Client: How does a nanobody grip a mostly helical surface where valines and a tyrosine lie among lysines and arginines? The target is splicing factor, arginine/serine-rich 19-like, from Hydra vulgaris, possibly just one domain.

Target sequence: MKERSENMGSSKPKSTDYLMRRAKVEEQMKRVLKVYFKNREITKEEYKNILKKAVPQVTLSDSPIIPAKIQSLMTKFVRKCKGQRLREDKKSTKTATKTATKTKKEFAEQQR

Starting nanobody: EVQLVESGGGLVQAGGSLRLSCVASGISIGNNANAWYRQPPGNERDWVATIINNLKFYADSVKGRFTVSRDNAKNTLYLQMNSLEPEDTATYYCWDVDNDIWGQGTLVTVSS

Consultant: It must cover nonpolar patches while accommodating charged and polar neighbours. Every structure and binding outcome here is computed, not measured. Numbering runs sequentially along each chain, without an antibody scheme. Each trial makes substitutions in the binder and is compared with the parent, the best design so far.

Client: Characterise the effect of I52V, in CDR2, on binding.

Consultant: Favourable: predicted binding improves. I52 packs on target Q71 and T75; the smaller valine keeps only T75. Elsewhere, binder N31 gains a backbone hydrogen bond to target R79, binder A33 meets target S72, and binder D98 forms a salt bridge with target K76. Trimming the side chain may let neighbouring loops settle closer. This becomes the parent.

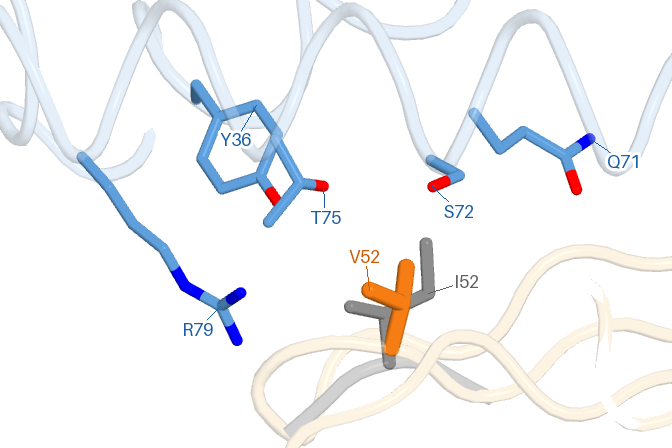
Binder I52V near target Y36, Q71, S72, T75 and R79, with the old side chain gray, the new orange and target residues blue. These views use one predicted model apiece and draw its polar contacts as dashes; only those that persist from model to model count as bonds in the text.

Client: I'm thinking about N53D with L55Y, both in CDR2. Worth it?

Consultant: Probably, yes. A large gain in binding is predicted. N53 hydrogen-bonds to target R79; aspartate makes that a salt bridge and adds a hydrogen bond to target Y36. Tyrosine keeps leucine's packing on target V35 and Y36, extends to N39 and E41, and hydrogen-bonds to E41. Charge pairing and wider coverage could both help, though their shares are unknown. The parent now carries both, alongside I52V.

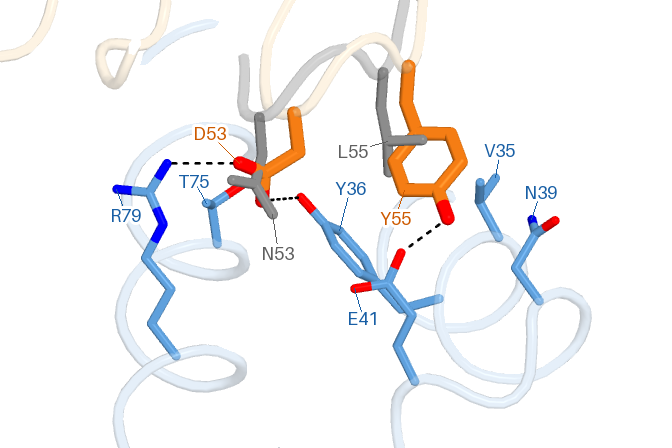
Binder N53D and L55Y with target V35, Y36, N39, E41, T75 and R79.

Client: Might N31T with A33N, in CDR1, bind more poorly?

Consultant: Yes, poorer binding is expected. T31 only grazes target R79, where N31 makes its backbone hydrogen bond. N33 rests on target S72 as alanine does, but the salt bridge from binder D98 to target K76 disappears. Either substitution could be responsible, and neither is kept.

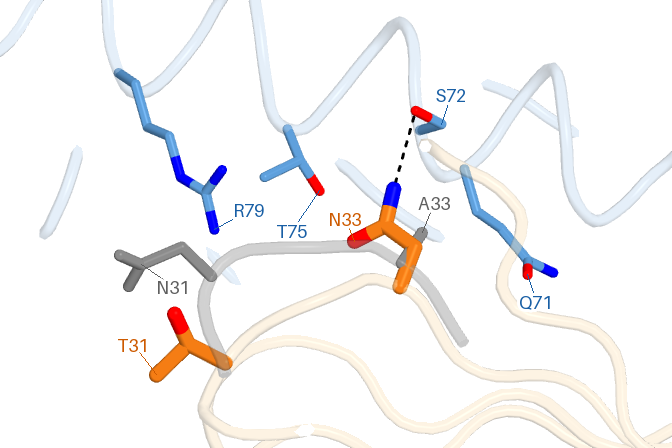
Binder N31T and A33N with target Q71, S72, T75 and R79.

Client: Characterise A33N together with N34M, also in CDR1.

Consultant: Unfavourable: predicted binding suffers. N33 adds a hydrogen bond to its packing on target S72, and neither residue at binder position 34 touches the target steadily. Binder N31 and D98 lose their bonds to target R79 and K76, suggesting a shifted fit. The parent stays.

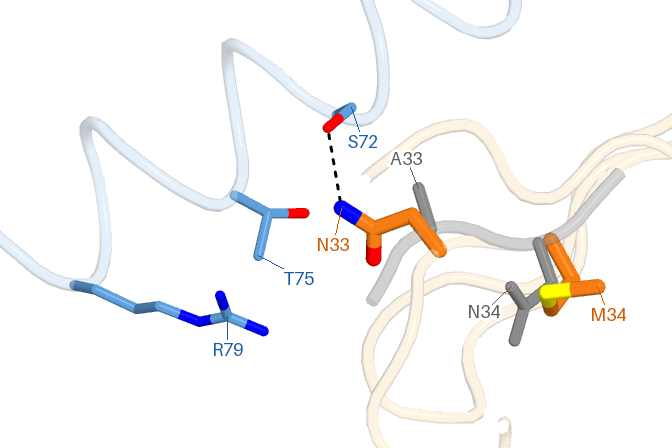
Binder A33N and N34M with target S72, T75 and R79.

Client: Is D98W, in CDR3, worth making?

Consultant: Probably not; binding is predicted to fall. Tryptophan retains the hydrogen bond to target S72, but trades the salt bridge with target K76 for packing on K76 and R79. This positively charged patch seems to suit a carboxylate better than a large ring, so D98 remains.

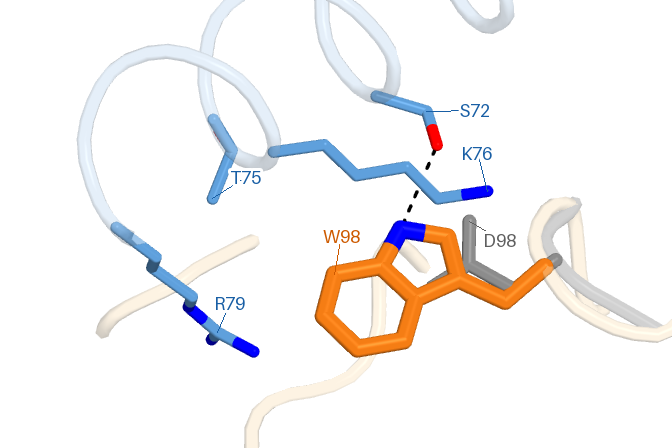
Binder D98W with target S72, T75, K76 and R79.

Client: Would N31G in CDR1 with D53F in CDR2 weaken binding?

Consultant: Yes, much poorer binding is expected. Glycine loses N31's backbone bond to target R79. Phenylalanine lies against target T75 and R79, but cannot supply aspartate's salt bridge or its hydrogen bond to target Y36. Binder F57 also leaves target V35. Losing both polar links to the arginine is a plausible cause, and the pair is dropped.

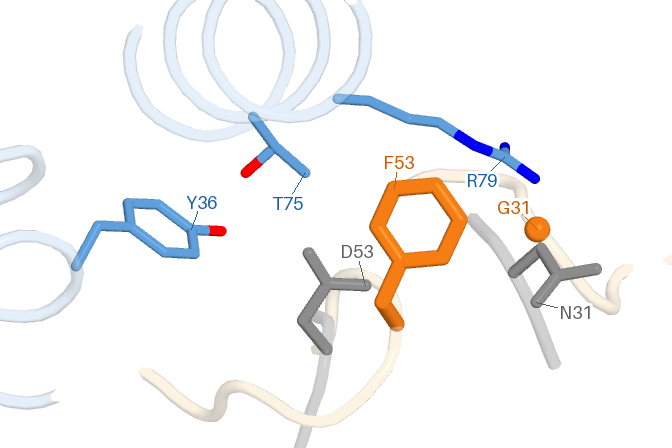
Binder N31G and D53F with target Y36, T75 and R79.

Client: What is the effect of F57D, in CDR2?

Consultant: Unfavourable: modelled binding weakens. F57 covers target V32, V35 and Q71; aspartate instead forms a salt bridge with target R31. Binder D53 and Y55 find new packing but lose their hydrogen bonds to target Y36 and E41. The added charge pair apparently cannot replace a ring over the valines. F57 stays.

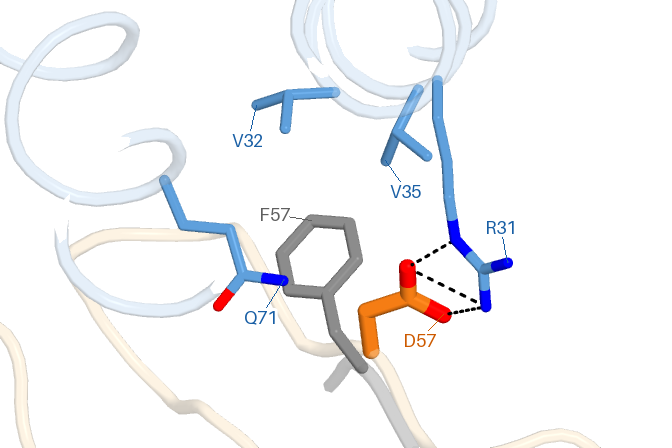
Binder F57D with target R31, V32, V35 and Q71.

Client: I'm considering D53E in CDR2 with V97A in CDR3. Worthwhile?

Consultant: Probably not; binding is predicted to fall sharply. The longer glutamate keeps the salt bridge with target R79 and packs on T75 and R79, but misses target Y36. Alanine scarcely reaches target A68 and K69, where valine packs, and binder D98 loses its bridge to target K76. Excess length and lost packing may both matter. Neither substitution is kept.

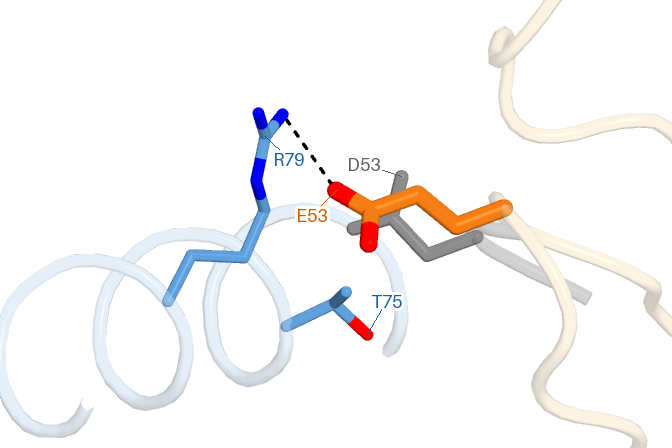
Binder D53E with target T75 and R79, the old binder laid onto the new pose.

Client: Might G30S with A33N, in CDR1, bind less well?

Consultant: Yes, weaker binding is expected. Binder position 30 has no steady contact as glycine or serine. N33 still packs on target S72 and adds a hydrogen bond to the backbone of target A68, while binder D98 again loses its bridge to target K76. The parent is unchanged.

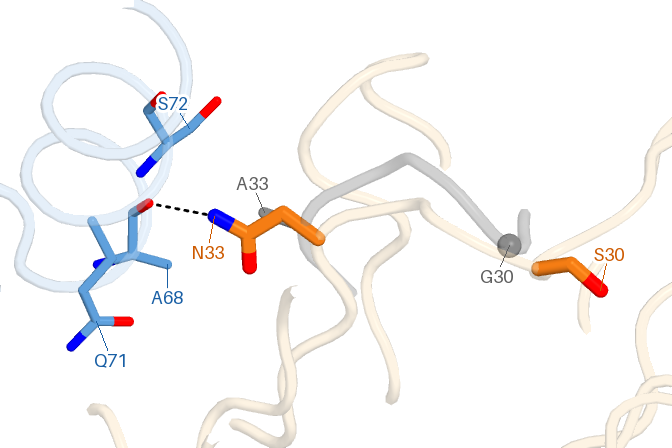
Binder G30S and A33N with target A68, Q71 and S72.

Client: Characterise A33N alone.

Consultant: Strongly unfavourable: predicted binding suffers greatly. Both side chains pack on target S72, and the bridge from binder D98 to target K76 goes. Asparagine may be too bulky or polar here, although the contacts don't explain why it fares worse alone than in the earlier pairs. A33 remains.

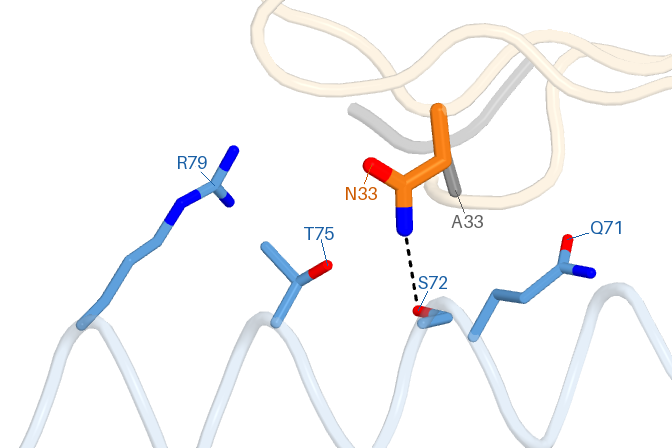
Binder A33N with target Q71, S72, T75 and R79.

Client: Is S28I with A33N, both in CDR1, worth it?

Consultant: Probably not; a large drop in binding is predicted. Binder position 28 has no steady contact before or after. N33 keeps the packing on target S72 and bonds to the target's A68 backbone, but binder N31 and D98 lose their links to target R79 and K76. The result resembles A33N alone, and the parent stands.

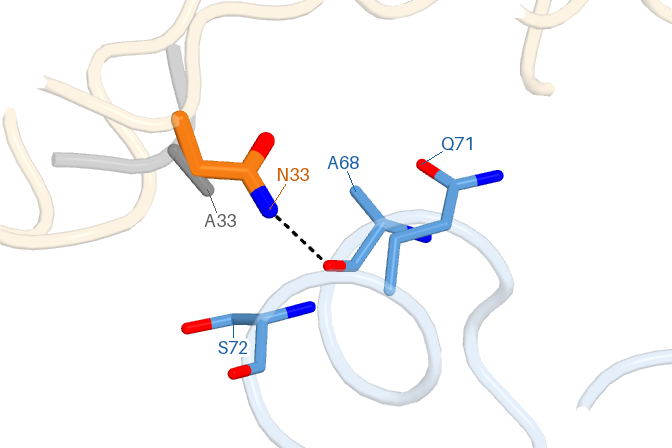
Binder A33N with target A68, Q71 and S72.

Client: Could A35L in CDR1 with F57M in CDR2 bind more poorly?

Consultant: Yes, far poorer binding is expected. In the parent, binder A35 just brushes target A68, while F57 covers target V32, V35 and Q71. The variant has no reliable predicted placement, so its contacts are unknown. Crowding by leucine or loss of the ring are only guesses. Both substitutions are dropped.

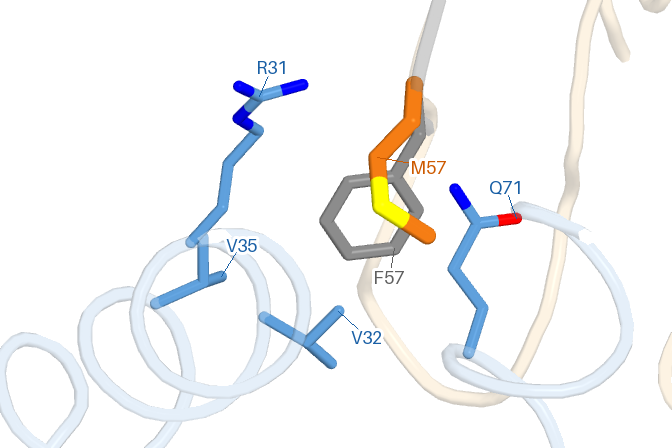
Binder F57M with target R31, V32, V35 and Q71, the variant laid onto the parent's pose.

Client: Characterise D53Y, in CDR2.

Consultant: Strongly unfavourable: predicted binding falls steeply. Tyrosine packs on target T75 and R79 and hydrogen-bonds to R79, but gives up the salt bridge and the bond to target Y36. Binder N31 also loses its bond to R79. The position seems to suit a short acid that engages both target residues. D53 stays.

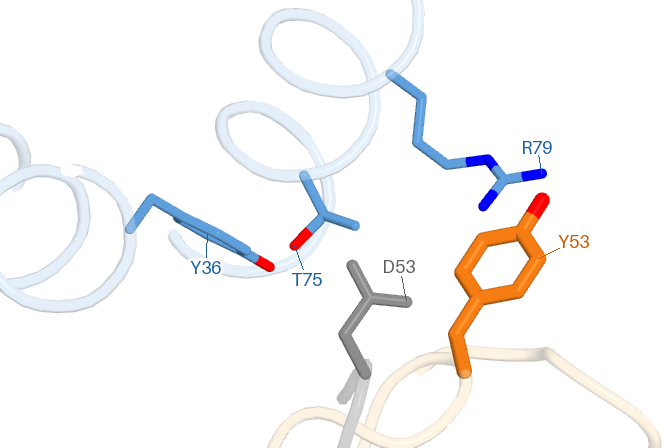
Binder D53Y with target Y36, T75 and R79.

Client: What about G30S alone? Worth it?

Consultant: Not for binding; essentially no change is expected. Neither glycine nor serine contacts the target steadily, which may explain the tolerance. The parent keeps G30.

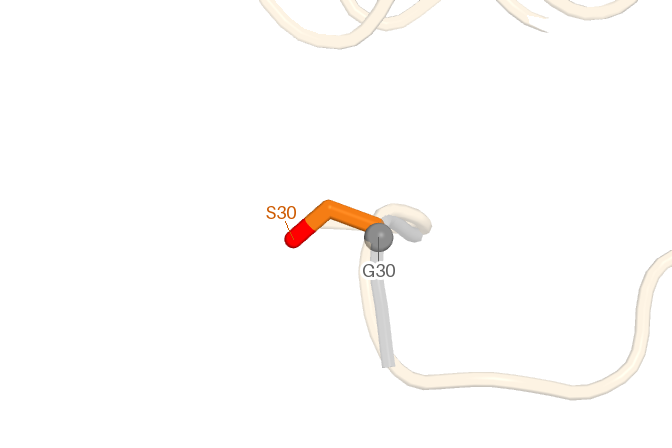
Binder G30S, with no target residue close enough to draw.

Client: Might S28I with N34M, in CDR1, bind more poorly?

Consultant: Yes, much weaker binding is expected. Neither position touches the target steadily, before or after, so the contacts offer no explanation. An effect on the loop's shape is possible. The pair is dropped.

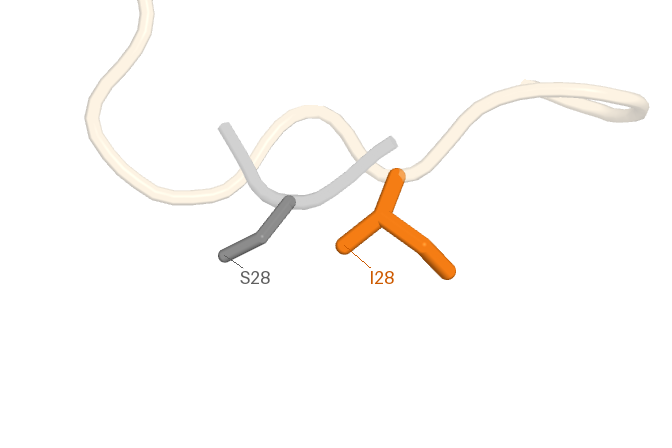
Binder S28I, with no target residue near enough to show.

Client: Characterise S28I alone.

Consultant: Neutral: predicted binding is about the same, and the parent stays. Isoleucine, like serine, makes no steady contact. That points to N34M, or the combination, for the previous drop. Binder D98 loses its bridge to target K76 here too, so that loss alone probably doesn't explain the earlier declines.

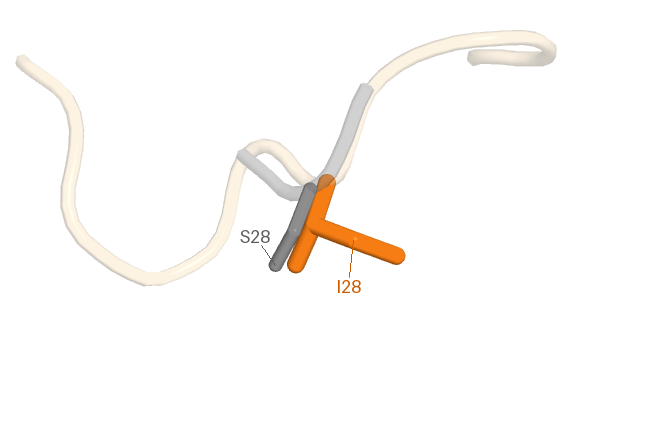
Binder S28I, with no target residue within drawing range.

Client: Which design is best overall?

Consultant: The one carrying I52V, N53D and L55Y. It is predicted to bind far better than the starting nanobody, with a confidently modelled interface.

Its sequence: EVQLVESGGGLVQAGGSLRLSCVASGISIGNNANAWYRQPPGNERDWVATIVDNYKFYADSVKGRFTVSRDNAKNTLYLQMNSLEPEDTATYYCWDVDNDIWGQGTLVTVSS

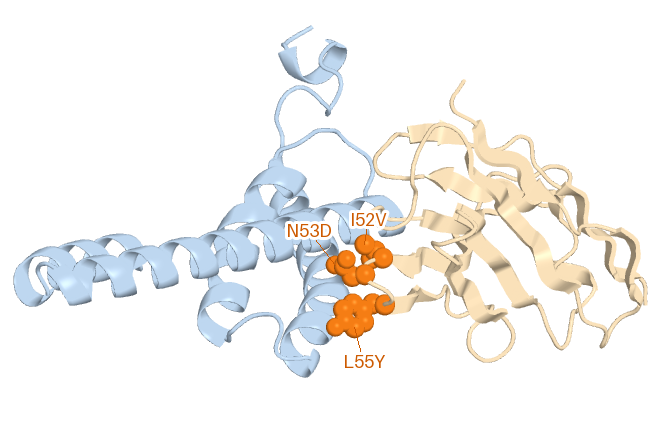
The whole final complex, target pale blue and binder pale orange, with side chains that differ from the start as orange spheres.

Client: So what does this target want from a binder?

Consultant: The predictions favor a compact valine at binder position 52 against target T75, and aspartate at 53 linking target Y36 and R79. Binder Y55 spans target V35 to E41, though it is introduced only together with D53. They favor aromatic F57 over the target's valines, small A33 against target S72, and acidic D98 beside target S72 and K76. Binder N31 and V97 also make contacts, but are never varied alone.

Binder Y37, W47, T50 and W95 complete the interface along target I66 to Q71, with no alternatives tried.

The predictions argue against rings at binder positions 53 and 98, an acid at 57 and asparagine at 33, and suggest caution with methionine at 34. An extra hydrogen bond or salt bridge is not expected to help if it costs the surrounding fit.